User: The target is a polyketide cyclase/dehydrase from Pseudomonadota.

Target sequence: MSNATQATASYSHDTIAPAATIWALFKAVSDWKNWNAGVHDCSLEGPFATGSWFTMVLPDQDVIRSQLVEVTEPRLFTDETTLGDVVVRVTHQINPLPDGRNRITYEIGVTGENAQDICTGVSSDFPQVLQGLVAKAEGRV

Starting nanobody, numbered sequentially: DVQLQASGGGSVQAGGSLRLSCVASQNISRFLFIGWYRQVPGSQRERVALISIAGITYAGSVEGRFTISRDNAKNSIYLQMNNLKPEDSAVYYCRASNSRTYWGQGTQVTVSS

This is the structural model for those sequences.
Amino acid sequence: MSNATQATASYSHDTIAPAATIWALFKAVSDWKNWNAGVHDCSLEGPFATGSWFTMVLPDQDVIRSQLVEVTEPRLFTDETTLGDVVVRVTHQINPLPDGRNRITYEIGVTGENAQDICTGVSSDFPQVLQGLVAKAEGRV
Amino acid sequence: DVQLQASGGGSVQAGGSLRLSCVASQNISRFLFIGWYRQVPGSQRERVALISIAGITYAGSVEGRFTISRDNAKNSIYLQMNNLKPEDSAVYYCRASNSRTYWGQGTQVTVSS
Repeated sequence: MSNATQATASYSHDTIAPAATIWALFKAVSDWKNWNAGVHDCSLEGPFATGSWFTMVLPDQDVIRSQLVEVTEPRLFTDETTLGDVVVRVTHQINPLPDGRNRITYEIGVTGENAQDICTGVSSDFPQVLQGLVAKAEGRV
Repeated sequence: DVQLQASGGGSVQAGGSLRLSCVASQNISRFLFIGWYRQVPGSQRERVALISIAGITYAGSVEGRFTISRDNAKNSIYLQMNNLKPEDSAVYYCRASNSRTYWGQGTQVTVSS
């Protein structure tokens, strides 16, 4: 066994946008396509709450189904995607900074075969996703 | 920034076999979706075979004759094509994707009767 069956990574972006504005963008799952270039379409089944499922269509029509496994409004949510024996979790956090801004953090955790490679591949666009989110939250797009 | 180089095409008589290869410039185990597509001039590109972490799927017209596989150590994706038919003639493209999709430049397969 050359690699561990667990891998994590973390990406952050600071913003002047209020936490409530950022949280509203998280809750509006059907609008994620408007700021997340990795999403062609996305739909939520039920409320934005722990236990609900959402379905994400990628730009080439591949479909991923994920479950909200933790929702702590307005601070964080975690989604979980199971793909065979591999589990991908992404936690999205909003934390206040001393200067009155907010830090948005995406933390990814992967378990299963090839976890490090999958973690790297899935999170490779997270810097661009965060830039899009911040631009939307700040009213620039 | 991810490059895919497809090869292994050529001319073969009906009933023959070919093995396509696609070498990636980056580690292919980082992609959720890896596949082979084909295109005949004037038609849309169609999916032939797909590996995802959840499983392998084939187009109905090739099931039982084609086998997709991967070798992560060689950053390579393969398509074994057996019992080839003239209607399999096309340019074959490999694909790797997560949110962003990368395509190979294609390799021509020509099957004569």

Expert: Every structure and binding outcome discussed here is a computational prediction, not a measurement.

User: The first candidate is Thr101Ser, in the binder's CDR3, where threonine touches and hydrogen-bonds to target Asp60. What happens?

Expert: Predicted affinity is higher, and the edit is kept. Serine preserves both interactions, suggesting that the hydroxyl is enough. Elsewhere, binder Trp103 meets target Asp60 and binder Asn98 settles against target Gly121, while binder Arg95 loses its salt bridge to Asp60.

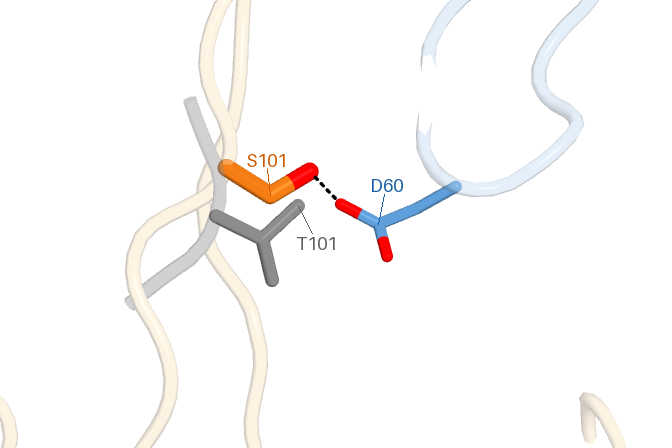
Thr101Ser beside target Asp60, with the old side chain gray, the new one orange and target residues blue. The close-ups each come from a single predicted structure, whose polar contacts are dashed; some don't hold up in repeat predictions, and the text doesn't count them.

User: What about Asn27Lys in CDR1 with Ser97Ala in CDR3? The old residues hydrogen-bond to target Asp117 and Asp62, respectively.

Expert: The pair is predicted to improve binding, so both carry forward. Lys27 forms a salt bridge with Asp117, while Ala97 has no steady contact. The charge pairing may outweigh the lost hydrogen bond, but neither edit is tested alone.

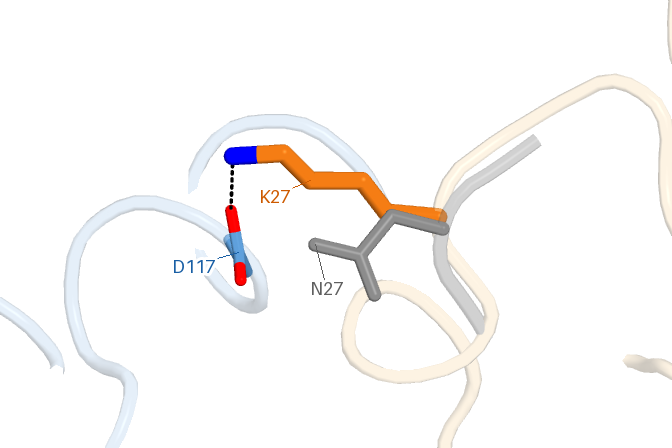
Asn27Lys beside target Asp117.

User: In CDR1, Arg30 lies against target Asp117, Thr120 and Gly121. How does Arg30Ile fare?

Expert: The modelled interaction gets stronger, making this the best design so far. Of those partners, isoleucine retains only Asp117. A compact, less flexible side chain may suit this helix, though the contacts alone do not explain the gain.

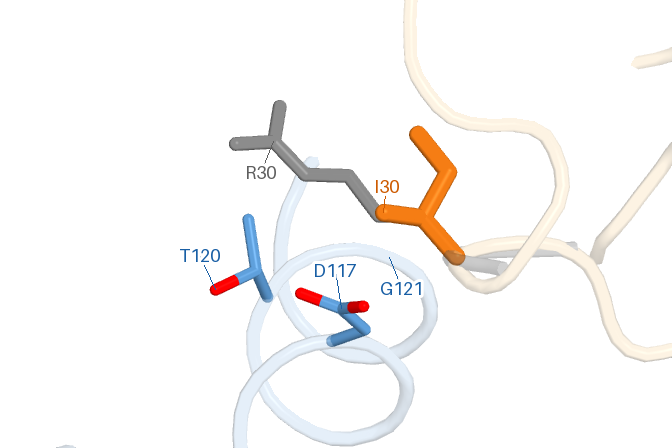
Arg30Ile with target Asp117, Thr120 and Gly121.

User: And Asn98Ser? This CDR3 asparagine hydrogen-bonds to the backbone of target Gly121 and touches Val122.

Expert: Predicted affinity is lower, so asparagine stays. Serine keeps the backbone bond but loses Val122. Neighbouring binder Ser99 leaves target Gly38 and gains a hydrogen bond to target Ser124. Asparagine's longer reach probably seats the loop better.

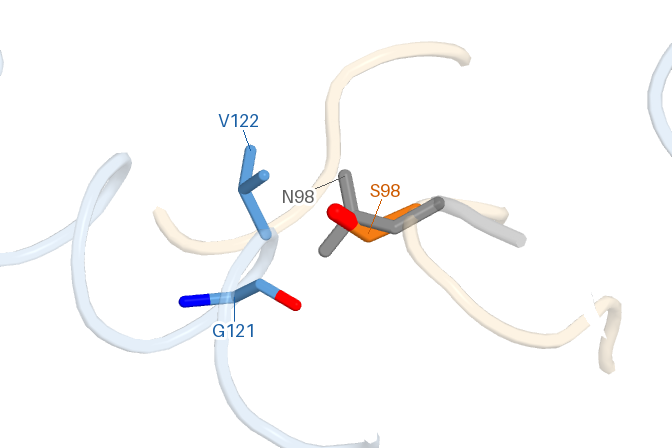
Asn98Ser with target Gly121 and Val122.

User: What do Phe33Lys and Ser101Lys do together? Phe33, in CDR1, rests against target Leu58, Asp62 and Ile64, and Ser101 hydrogen-bonds to target Asp60.

Expert: They are predicted to be very harmful and are dropped. The binder can no longer be placed reliably, so its new contacts are unknown. Despite the acidic residues nearby, lysine may be a poor substitute for a ring on a hydrophobic patch, although either edit could be responsible.

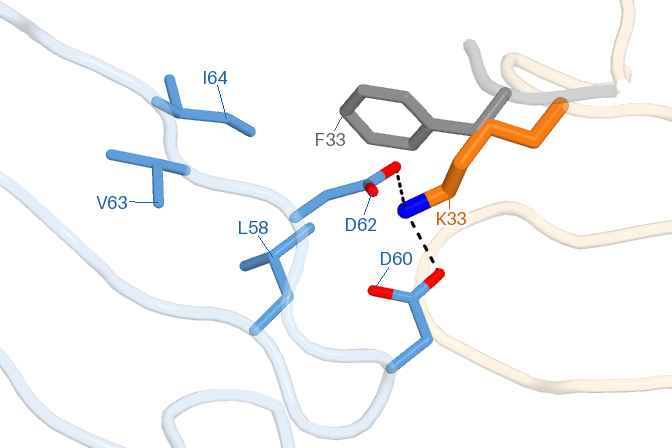
Phe33Lys with target Leu58, Asp60, Asp62 and Ile64.

User: How about Ile30Gln with Arg95His? Ile30 touches target Asp117, and Arg95 in CDR3 forms a salt bridge with target Asp62.

Expert: The modelled interaction gets weaker, and neither is kept. Gln30 adds target Thr120 and Gly121, much as arginine did. His95 touches target Asp60, as does binder Tyr37, but the salt bridge is gone. That loss is a plausible cause, though the edits are not separated.

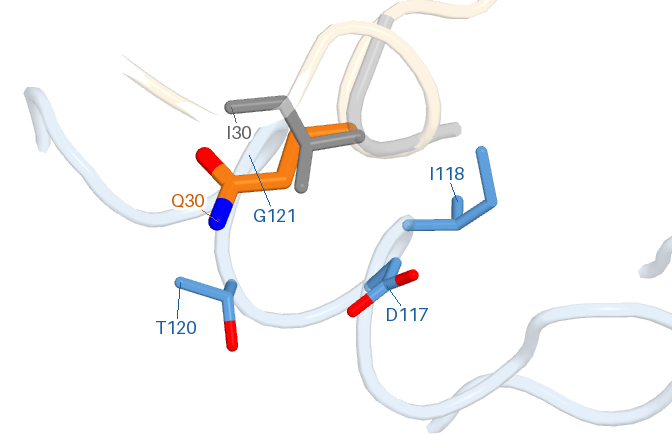
Ile30Gln with target Asp117, Thr120 and Gly121.

User: Consider Ser29Thr with Ser99Gly. Ser29 in CDR1 touches and hydrogen-bonds to target Asp117, while Ser99 in CDR3 touches target Gly38 and hydrogen-bonds to Asp125.

Expert: This candidate is predicted to impair binding, so both serines remain. Thr29 holds Asp117 and adds target Asn114, but Gly99 loses both partners and only grazes target Leu58 and Pro59. The missing hydroxyl and a looser loop may account for the decline.

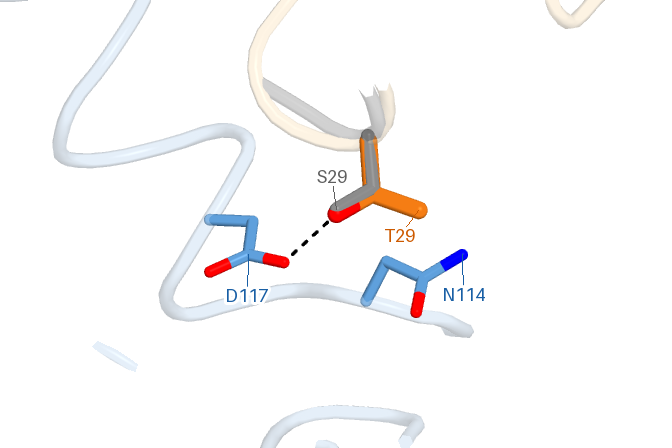
Ser29Thr with target Asn114 and Asp117.

User: What about Leu32Phe with Ala54Ser? Leu32 in CDR1 sits against target Leu83, Ile118 and Val122, and Ala54 in CDR2 brushes target Gly84.

Expert: Predicted affinity is much lower, and both are discarded. Phe32 keeps those partners and adds target Ile64, while Ser54 makes no lasting contact. The ring may be too bulky here, but the contacts do not show why the drop is so large.

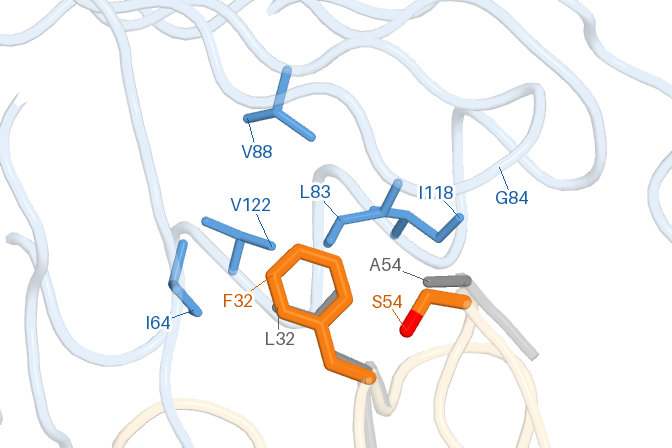
Leu32Phe and Ala54Ser with target Ile64, Leu83, Gly84, Ile118 and Val122.

User: Gly55Glu and Ile56Ala change CDR2 residues with no steady target contact. What is the result?

Expert: Together they are predicted to be helpful, and both join the best design so far. Neither new residue engages the target, so contacts do not explain the gain. An effect on loop shape is possible.

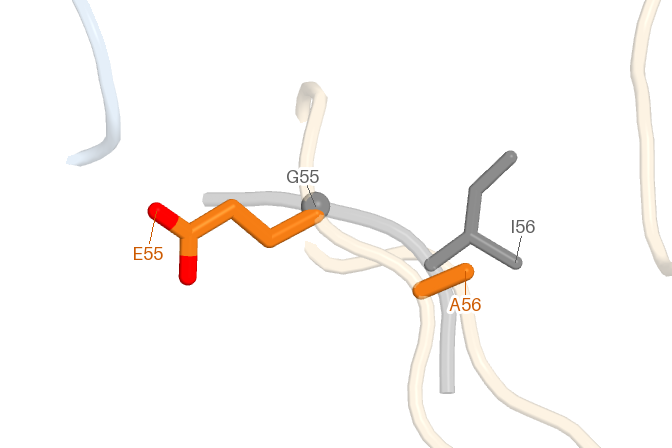
Gly55Glu and Ile56Ala, with no target residue close enough to draw.

User: And Leu50Asn combined with Asn98Ser? Leu50 in CDR2 grazes target Asp62, while Asn98 engages the target's Gly121 backbone and Val122.

Expert: The modelled interaction gets far weaker, so neither carries forward. Asn50 still only grazes Asp62, and Ser98 again loses Val122. Asn98Ser alone costs less in an earlier design, which suggests that Leu50Asn adds harm, perhaps by disturbing the binder's own packing.

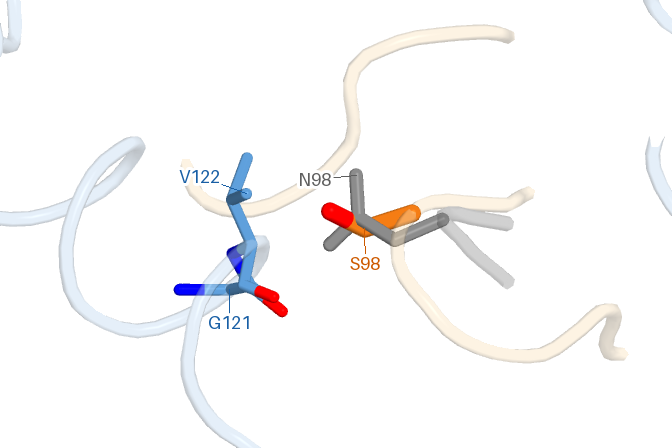
Asn98Ser beside target Gly121 and Val122.

User: Ala97 makes only faint contact with target Asp62. What does Ala97Tyr do?

Expert: It is predicted to impair binding severely, and alanine stays. Tyrosine reaches target Leu58 and Ile64, and binder Tyr37 gains contacts with target Asp60 and Asp62, but binder Ser101 loses its hydrogen bond to Asp60. The large ring may crowd the patch that binder Phe33 already occupies.

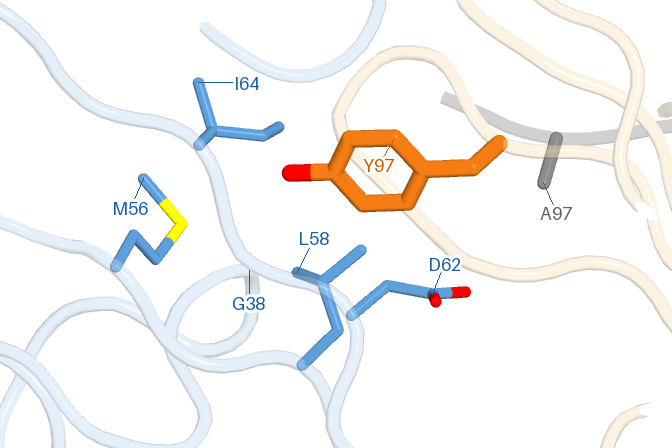
Ala97Tyr with target Leu58, Asp62 and Ile64.

User: How do Phe33Leu and Ser99Thr fare? Phe33 covers target Leu58, Asp62 and Ile64, and Ser99 engages target Gly38 and Asp125.

Expert: Predicted affinity is far lower, and the pair is dropped. Thr99 preserves serine's contacts, whereas Leu33 retains only Asp62. Losing the hydrophobic partners looks the likelier cause, though a cost from threonine cannot be excluded.

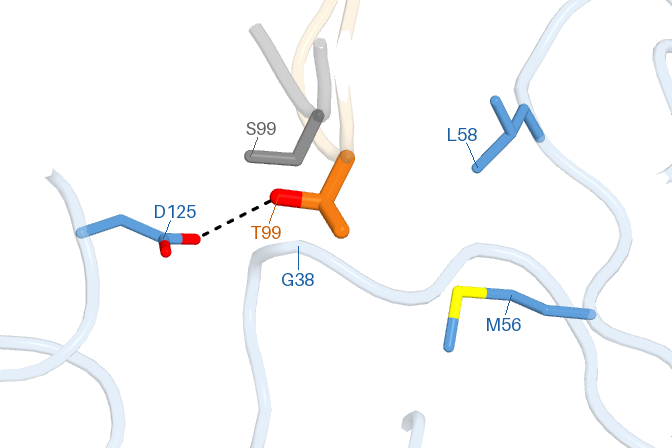
Ser99Thr with target Gly38, Met56, Leu58 and Asp125.

User: What about Leu32Pro with Phe33Trp? Leu32 now touches target Leu83 and Val122, and Phe33 touches target Leu58, Asp62 and Ile64.

Expert: The combination is predicted to be very harmful and is not kept. No reliable bound arrangement emerges. Proline could distort CDR1 and tryptophan could be too large, but their effects cannot be told apart.

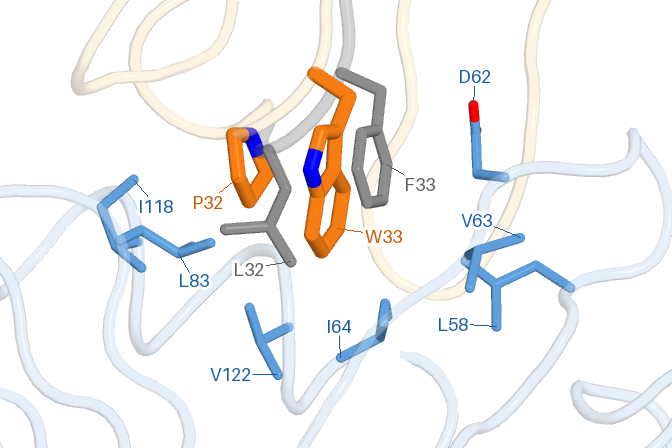
Leu32Pro and Phe33Trp with target Leu58, Asp62, Ile64, Leu83 and Val122.

User: And Phe33His alone, changing the ring that lies on target Leu58, Asp62 and Ile64?

Expert: The modelled interaction gets weaker, so phenylalanine remains. Like leucine, histidine keeps only Asp62. This single edit supports the inference that spanning Leu58 and Ile64 takes a nonpolar ring of about phenylalanine's size.

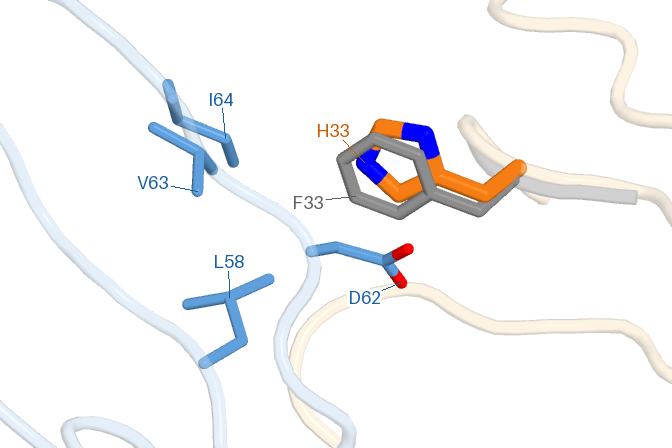
Phe33His with target Leu58, Asp62 and Ile64.

User: Ile53 in CDR2 nestles against target Leu83, Val86 and Ile118. What happens with Ile53Arg?

Expert: Predicted affinity is lower, and isoleucine is retained. Arginine keeps Leu83 and Val86, adding a salt bridge to target Asp85 and a hydrogen bond to the backbone of target Glu113. However, it loses Ile118, and binder Phe33 loses target Leu58. The polar gains apparently do not repay a poorer hydrophobic fit.

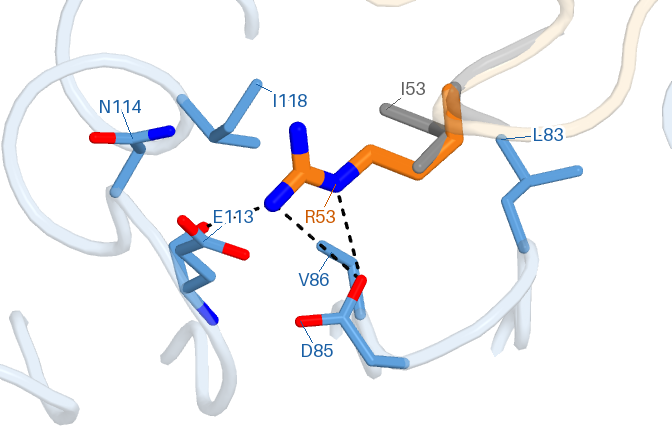
Ile53Arg with target Leu83, Asp85, Val86, Glu113 and Ile118.

User: What does Ser29Tyr do? The serine touches target Asn114 and Asp117, hydrogen-bonding to the latter.

Expert: It is predicted to impair binding greatly and is discarded. The binder's placement becomes too uncertain to assign contacts. Tyrosine probably cannot fit where a small side chain holds its hydroxyl close to Asp117.

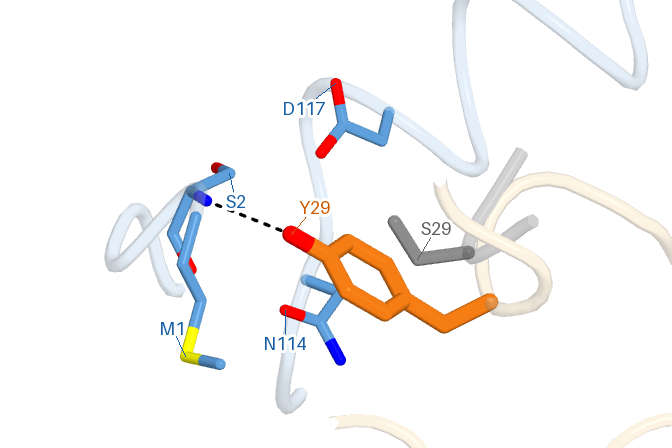
Ser29Tyr with target Met1, Ser2, Asn114 and Asp117.

User: Which design is best overall?

Expert: It is the one carrying Asn27Lys, Arg30Ile, Gly55Glu, Ile56Ala, Ser97Ala and Thr101Ser. Its predicted affinity is far higher than the starting design's, and its interface is modelled with confidence.

Final sequence: DVQLQASGGGSVQAGGSLRLSCVASQKISIFLFIGWYRQVPGSQRERVALISIAEATYAGSVEGRFTISRDNAKNSIYLQMNNLKPEDSAVYYCRAANSRSYWGQGTQVTVSS

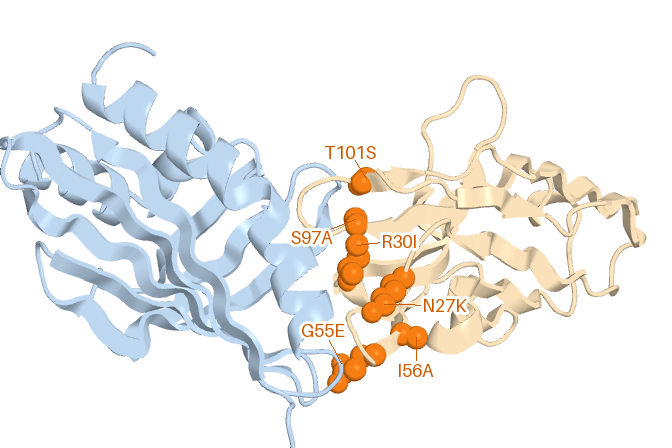
The final complex, with the target pale blue, the binder pale orange and side chains that differ from the start as orange spheres.

User: What does this target want from a binder?

Expert: The predictions favor a closely fitted hydrophobic centre: binder Phe33 on target Leu58 and Ile64, with the aliphatic binder residues Leu32 and Ile53 covering target Leu83, Val86, Ile118 and Val122.

Around it, they favor positive charges and small hydroxyl-bearing side chains facing the target's aspartates. Binder Lys27 and Ser29 meet Asp117, framework Arg47 and CDR3 Arg95 pair with Asp62, Ser101 bonds to Asp60, and Ser99 bonds to Asp125. Along the target helix, isoleucine is preferred at binder position 30, and asparagine at 98 reaches both the Gly121 backbone and Val122.

The predictions argue against bulky rings at binder positions 29 and 97, polar or charged replacements at 33 and 53, and shortening Asn98. Paired edits also suggest caution in replacing binder Leu32, Leu50, Arg95 or Ser99. Fit appears to matter more here than added contacts.